The target is a bacterial HEPN domain-containing protein. The site is a largely acidic helical surface, together with a neighbouring loop that carries a tryptophan.

Target sequence: MDKKHLLVHEWMTKAEHDLGLAELAITNKPEYKDLICFHCQQSAEKYLKAYLILLNIQFKKSHSLIYLLDLLAEKESVLDSLYETAEILEDYGVEVRYPGDWTQLTAEDIHEAYQAALKIKEFIKQKIN

Starting sequence of the 63-residue minibinder: SKKRRKRLYKEIRIARILKKMAKVLRQMAEAIKKGISEEERQSYARQFFKLAEELEAVLAEEV

Computed backbone of the complex, before any changes:
Amino acid sequence: MDKKHLLVHEWMTKAEHDLGLAELAITNKPEYKDLICFHCQQSAEKYLKAYLILLNIQFKKSHSLIYLLDLLAEKESVLDSLYETAEILEDYGVEVRYPGDWTQLTAEDIHEAYQAALKIKEFIKQKIN
Amino acid sequence: SKKRRKRLYKEIRIARILKKMAKVLRQMAEAIKKGISEEERQSYARQFFKLAEELEAVLAEEV
């Protein structure tokens, strides 16, 4: 197995662990809303990076899912709905600065974030057959 | 297609900011009915005006 495919596998594994942690927290510690949303975004980011690496697309250090999708869009068609999905998560990639921040997270928000991360995972896994 | 994607994303951002603003207003109205504190009221107001600033910035972007 060459070094690129090992690296891709490592990124996908880390992405799956982020999603698994978010899922576990939704079930057991739903009050950790900031962390749940953060890990949902981290999962999506790592899945997208794994796919870009597989396609030999270079990228800068960034937490922006929109940036990663724009890079992908230069190589293949990207659905409008995937941009909508990524926007749900986009702001969660920056560390939440403090409790009581300007946007209060709800139970609906964490389930929305989780579903968005699942959609990105499914998109990437279908591409990396 | 780059121009189309930029226009698309701007529309998506506007729609999501508007959705967040509506949620803050609904949460604030519900909290006021329940006897919200002054601090909580000010927190909702800050959340709303932060989103309004974000919306204004997005609307000012060139496509």

The binder's first helix faces the target's acids, including D80, E87, D91 and E112, while its second reaches the loop around the target's W102. Edited positions always belong to the binder, and each trial is compared with the best design so far, called the reference. Every structure and binding effect here is computed, and none is measured.

## Trial 1

True or false: with E to Q at position 40 and Q to N at position 47, the binder outperforms the reference?

Prediction: True. Both edits are carried forward.

On the second helix, Q40 rests against the target's W102, where E40 had no steady contact. The shorter N47 trades packing along the loop for hydrogen bonds to the target's D101 and T103. The binder's S43 also gains hydrogen bonds to the loop backbone, and its K20 pairs with the target's E95. Neutral polar groups seem to suit this loop, though neither edit is isolated.

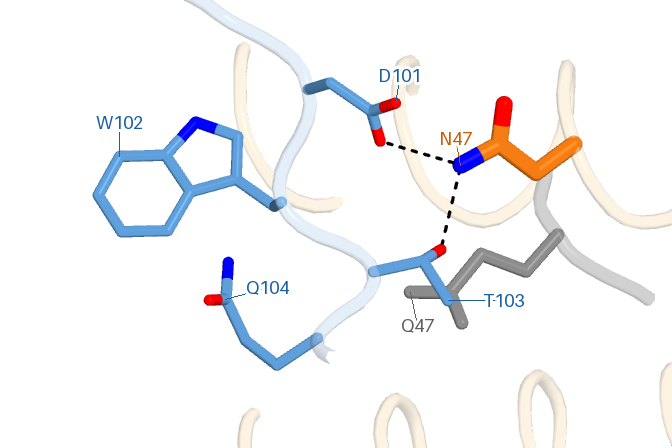
Q to N at position 47 near target D101, W102, T103 and Q104, with the old side chain gray, the new one orange and target residues blue. Only one of the repeated predictions is pictured each time, with dashes for its possible hydrogen bonds; only those that persist from model to model count as bonds in the text.

## Trial 2

What happens to binding with R to H at position 16?

Prediction: It probably stays level, and the reference stands.

On the first helix, R16 lies against the target's E87 and I88, hydrogen-bonds to the I88 backbone and forms a salt bridge with E112. The shorter histidine keeps only the E87 packing, so those other contacts appear dispensable here.

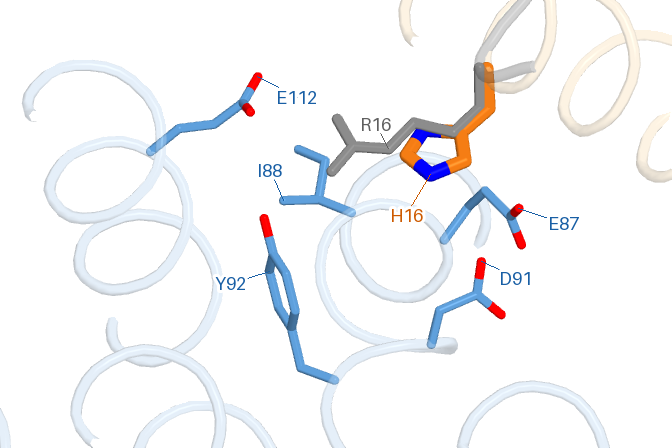
R to H at position 16, with target E87, I88 and E112.

## Trial 3

Does the binder retain less affinity with R to D at position 16 and Q to Y at position 40?

Prediction: Yes, far less.

No reliable bound arrangement emerges. Aspartate may be repelled by the target's E87 and E112, or tyrosine may crowd its W102, but the effects cannot be separated.

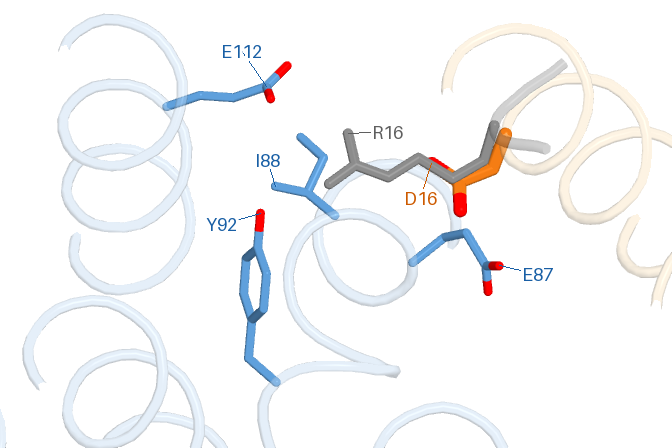
R to D at position 16, with target E87, I88 and E112.

## Trial 4

How would you characterise the outcome of R to Y at position 5 and Q to V at position 40?

Prediction: Greatly impaired binding.

In the reference, the first helix's R5 packs against the target's A73 and Y83 and pairs with E74, while Q40 meets W102. The edits remove a charge and a polar amide, but the variant's placement is too uncertain to show which matters.

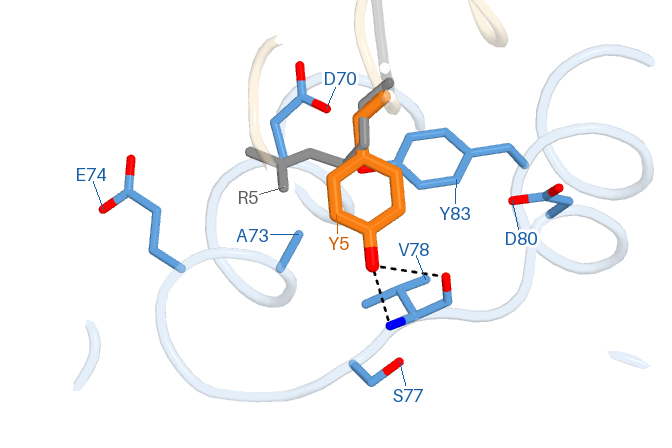
R to Y at position 5, with target A73, E74 and Y83.

## Trial 5

Do K to R at position 2 and Y to F at position 9 make a weaker or stronger partner?

Prediction: Much weaker, it appears.

On the first helix, K2 pairs with the target's E74, and Y9 touches I66 and E87, hydrogen-bonding to the latter. Arginine preserves the charge, whereas phenylalanine drops the hydroxyl. The variant cannot be placed with confidence, and this trial alone isolates neither edit.

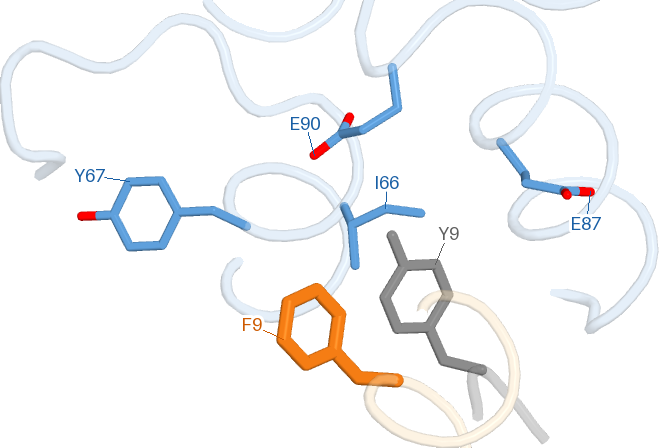
Y to F at position 9, with target I66 and E87.

## Trial 6

True or false: Y to F at position 9, on its own, outperforms the reference?

Prediction: False, it falls far short.

Again there is no dependable placement, so this edit could account for the previous result. Without the hydroxyl that bonds to the target's E87, a wholly nonpolar ring probably suits these acidic surroundings poorly.

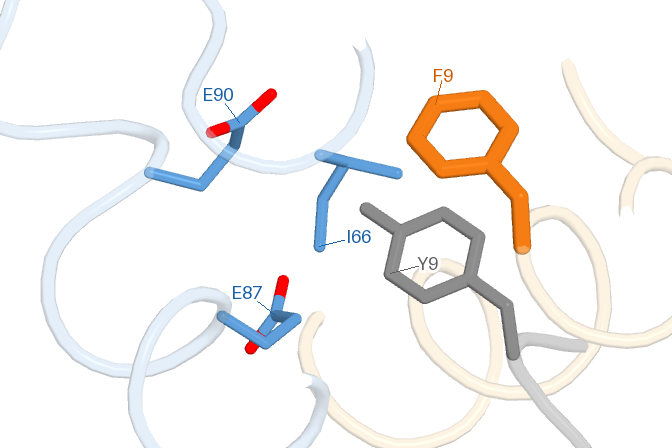
Y to F at position 9, with target I66, E87 and E90.

## Trial 7

What happens to binding with Q to W at position 27 and Q to M at position 40?

Prediction: It probably deteriorates sharply.

The first helix's W27 touches the target's Q104 and T106 but lacks glutamine's hydrogen bond to the Q104 backbone. M40 leaves W102, the binder's S43 loses its loop bonds, and its K20 parts from E95. Together, these greasier side chains seem to unsettle the loop contacts.

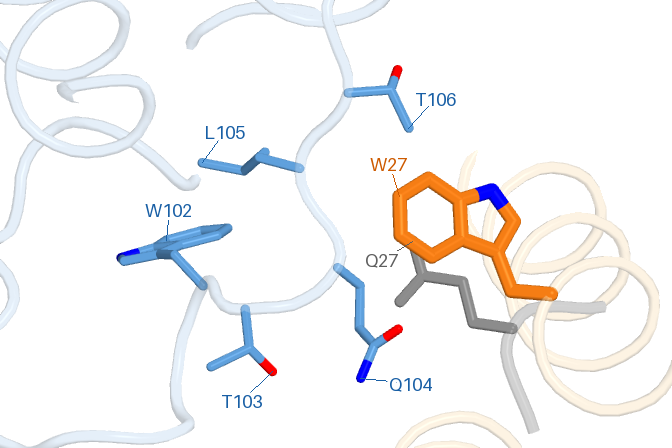
Q to W at position 27, with target Q104 and T106.

## Trial 8

Does the binder retain less affinity with Y to K at position 9?

Prediction: No, it holds more. K9 joins the reference.

Lysine gives up tyrosine's contacts with the target's E87, but packs against I66, D70 and Y83 and forms a salt bridge with D70. It plausibly supplies both a hydrocarbon stem for packing and the polar tip that phenylalanine lacks. The gain comes despite the binder's R5 losing its pairing with E74.

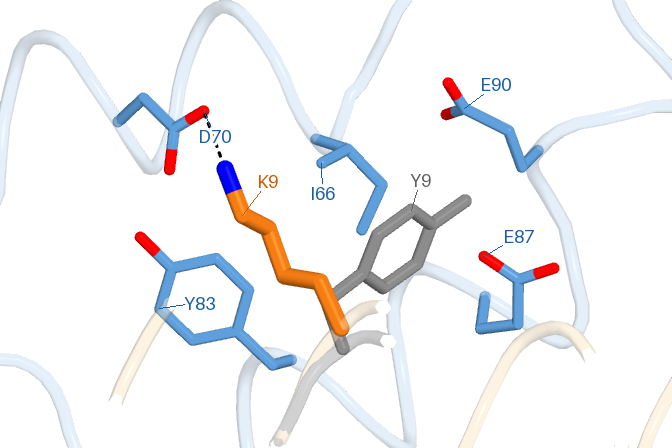
Y to K at position 9, with target I66, D70, Y83 and E87.

## Trial 9

How would you characterise the outcome of K to D at position 19 and R to K at position 46?

Prediction: Impaired binding.

The first helix loses the salt bridge from K19 to the target's E112, and the second loses R46's faint touch on G100. The binder's Q40 and S43 also release the loop. Charge reversal is a plausible cause, though it is not tested alone.

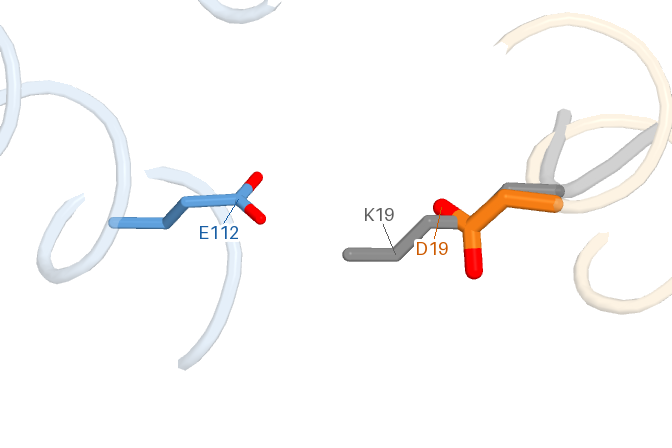
K to D at position 19, with target E112.

## Trial 10

Do I to L at position 12 and L to H at position 18 make a weaker or stronger partner?

Prediction: Stronger, it appears. Both edits are kept.

Both sit on the first helix. L12 meets the same target residues as isoleucine, Y83, E84 and E87, and position 18 has no lasting contact before or after. Leucine may fit better or favor the helix, but the contacts do not explain the gain or assign it to either edit.

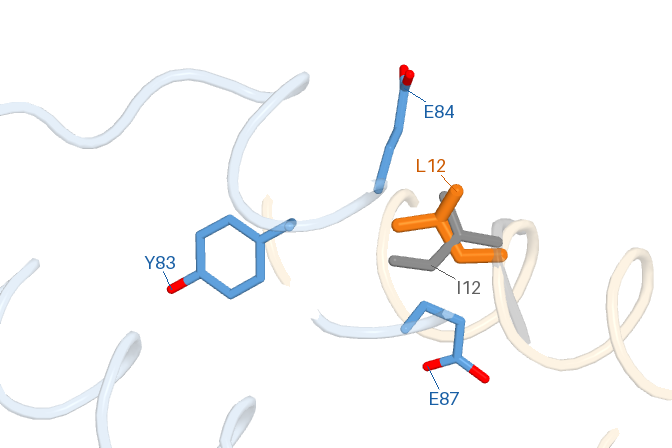
I to L at position 12, with target Y83, E84 and E87.

## Trial 11

True or false: with R to H at position 5 and Y to D at position 44, the binder outperforms the reference?

Prediction: False, it does far worse.

R5 by now pairs with the target's D70. Histidine loses that bridge and the A73 contact, keeping Y83 and adding a hydrogen bond to the V78 backbone. On the second helix, D44 gives up tyrosine's packing against W102, and the binder's Q40 and S43 lose W102 too. Both ends of the interface appear to suffer.

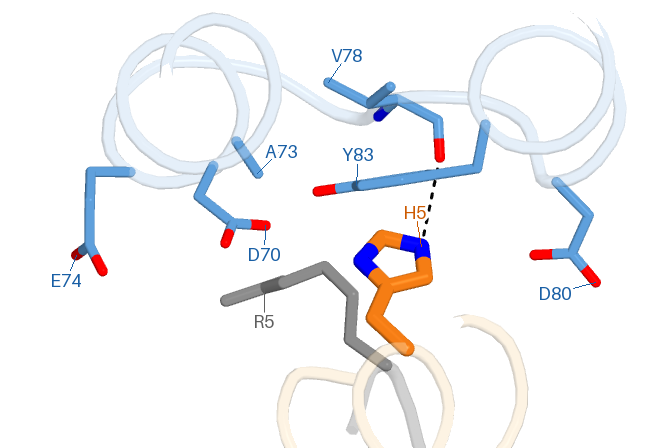
R to H at position 5, with target D70, A73, V78 and Y83.

## Trial 12

What happens to binding with L to K at position 8?

Prediction: It probably deteriorates.

On the first helix, L8 lies against the target's D80 and Y83. Lysine keeps D80 and gains a salt bridge with E84, but loses Y83. Even on this acidic surface, nonpolar packing against the ring seems worth more than another charge pair.

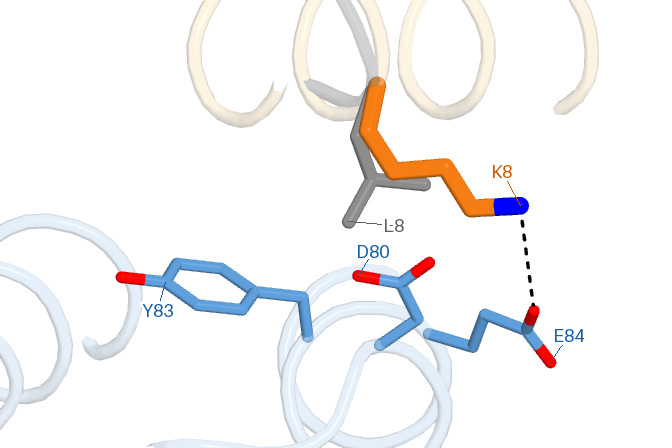
L to K at position 8, with target D80, Y83 and E84.

## Trial 13

Does the binder retain less affinity with K to N at position 2 and K to G at position 23?

Prediction: No, about the same. The reference is unchanged.

K2 by now only grazes the target's E74, while K23, farther along the first helix, pairs with D109. Neither replacement makes a steady contact, suggesting that these lysines contribute little.

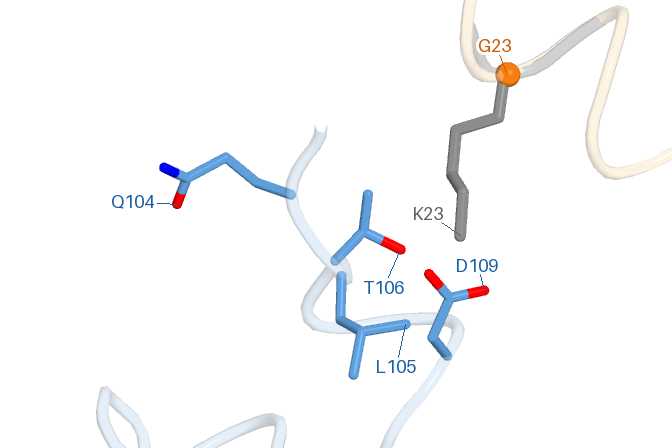
K to G at position 23, with target Q104, T106 and D109.

## Trial 14

How would you characterise the outcome of R to H at position 5 and K to E at position 9?

Prediction: Impaired binding.

Both salt bridges to the target's D70 disappear. H5 keeps only Y83, while E9 still touches I66 and Y83 but brings a negative charge close to D70. The binder's K6 picks up a bridge to D70, perhaps compensating in part.

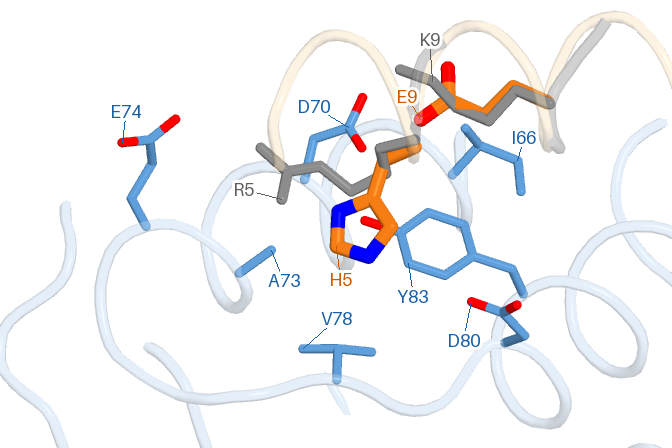
K to E at position 9 and R to H at position 5, with target I66, D70 and Y83.

## Trial 15

Do K to D at position 9 and K to A at position 23 make a weaker or stronger partner?

Prediction: Far weaker, it appears.

The edits remove the lysines that pair with the target's D70 and D109, and no trustworthy complex results. Since K23 seemed expendable earlier, suspicion falls on a short acid near D70, though that remains an inference.

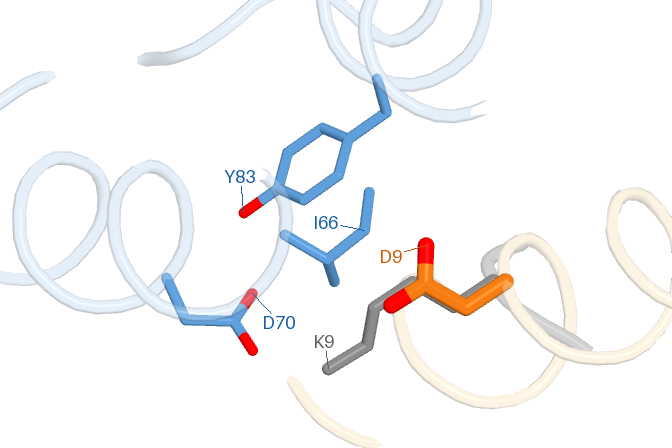
K to D at position 9, with target I66, D70 and Y83.

## Trial 16

True or false: with R to W at position 4 and L to M at position 12, the binder outperforms the reference?

Prediction: False, it underperforms by a wide margin.

Early in the first helix, W4 replaces a salt bridge to the target's D80 with packing alone. M12 keeps leucine's partners, but the binder's R5 loses A73 and its L8 loses Y83. Lost charge or a shifted fit could be responsible.

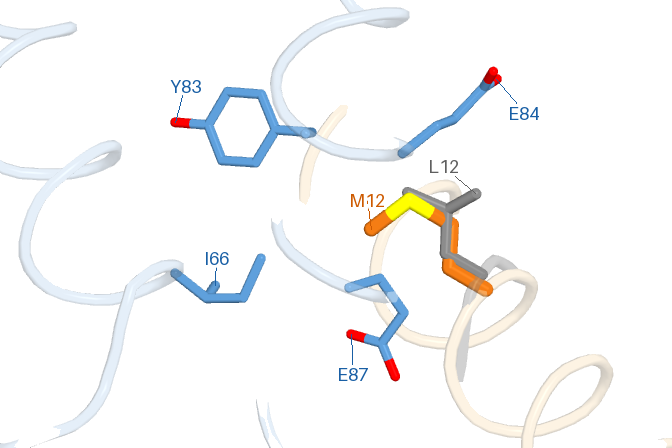
L to M at position 12, with target Y83, E84 and E87.

## Trial 17

What happens to binding with Q to R at position 27 and E to K at position 39?

Prediction: It probably deteriorates greatly.

R27 preserves glutamine's contacts with the target's Q104 and adds a salt bridge to D109. On the second helix, however, K39 loses glutamate's light touch on W102, and the binder's Q40 and S43 disengage from the loop. The new bridge apparently cannot make up for that.

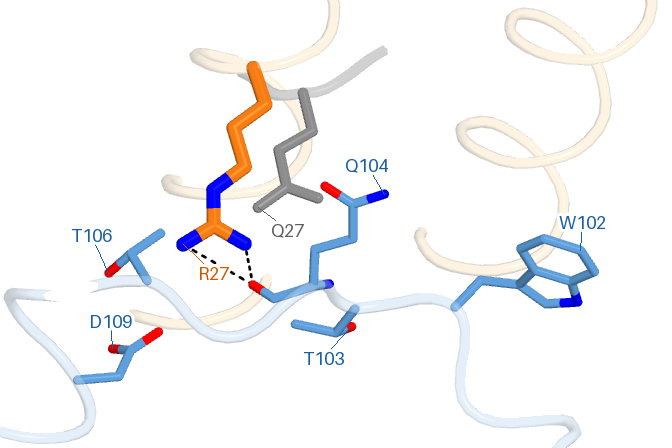
Q to R at position 27, with target W102, Q104 and D109.

## What the target wants

The best design is that of trial 10, carrying K9, L12, H18, Q40 and N47. It has a confidently modelled interface and is predicted to bind far better than the start.

Final sequence: SKKRRKRLKKELRIARIHKKMAKVLRQMAEAIKKGISEEQRQSYARNFFKLAEELEAVLAEEV

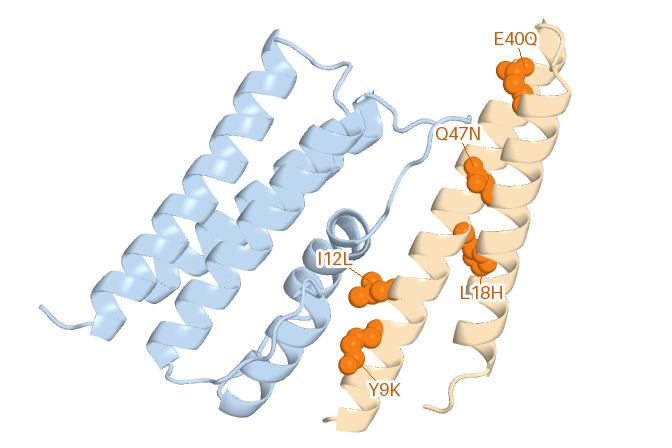
The final complex, with the target pale blue, the binder pale orange and side chains that differ from the start as orange spheres.

On the binder's first helix, the predictions favor long, positive side chains facing the target's acids. K9 beside D70 has the clearest support, with R4, R5 and K19 backed only by paired edits. R13 and K20 add untested salt bridges, while those from R16 and K23 seem optional. Against the target's Y83, the preference is for nonpolar packing from L8 and L12.

At the target's loop, the predictions favor neutral side chains: the binder's Q27, S43 and N47 for hydrogen bonds, and its Q40 and Y44 against W102. They argue against phenylalanine at position 9, lysine at position 8 and, less directly, acids at positions 9, 16 and 19. Edits that loosen the hold on W102 are also best avoided, even when they add a salt bridge.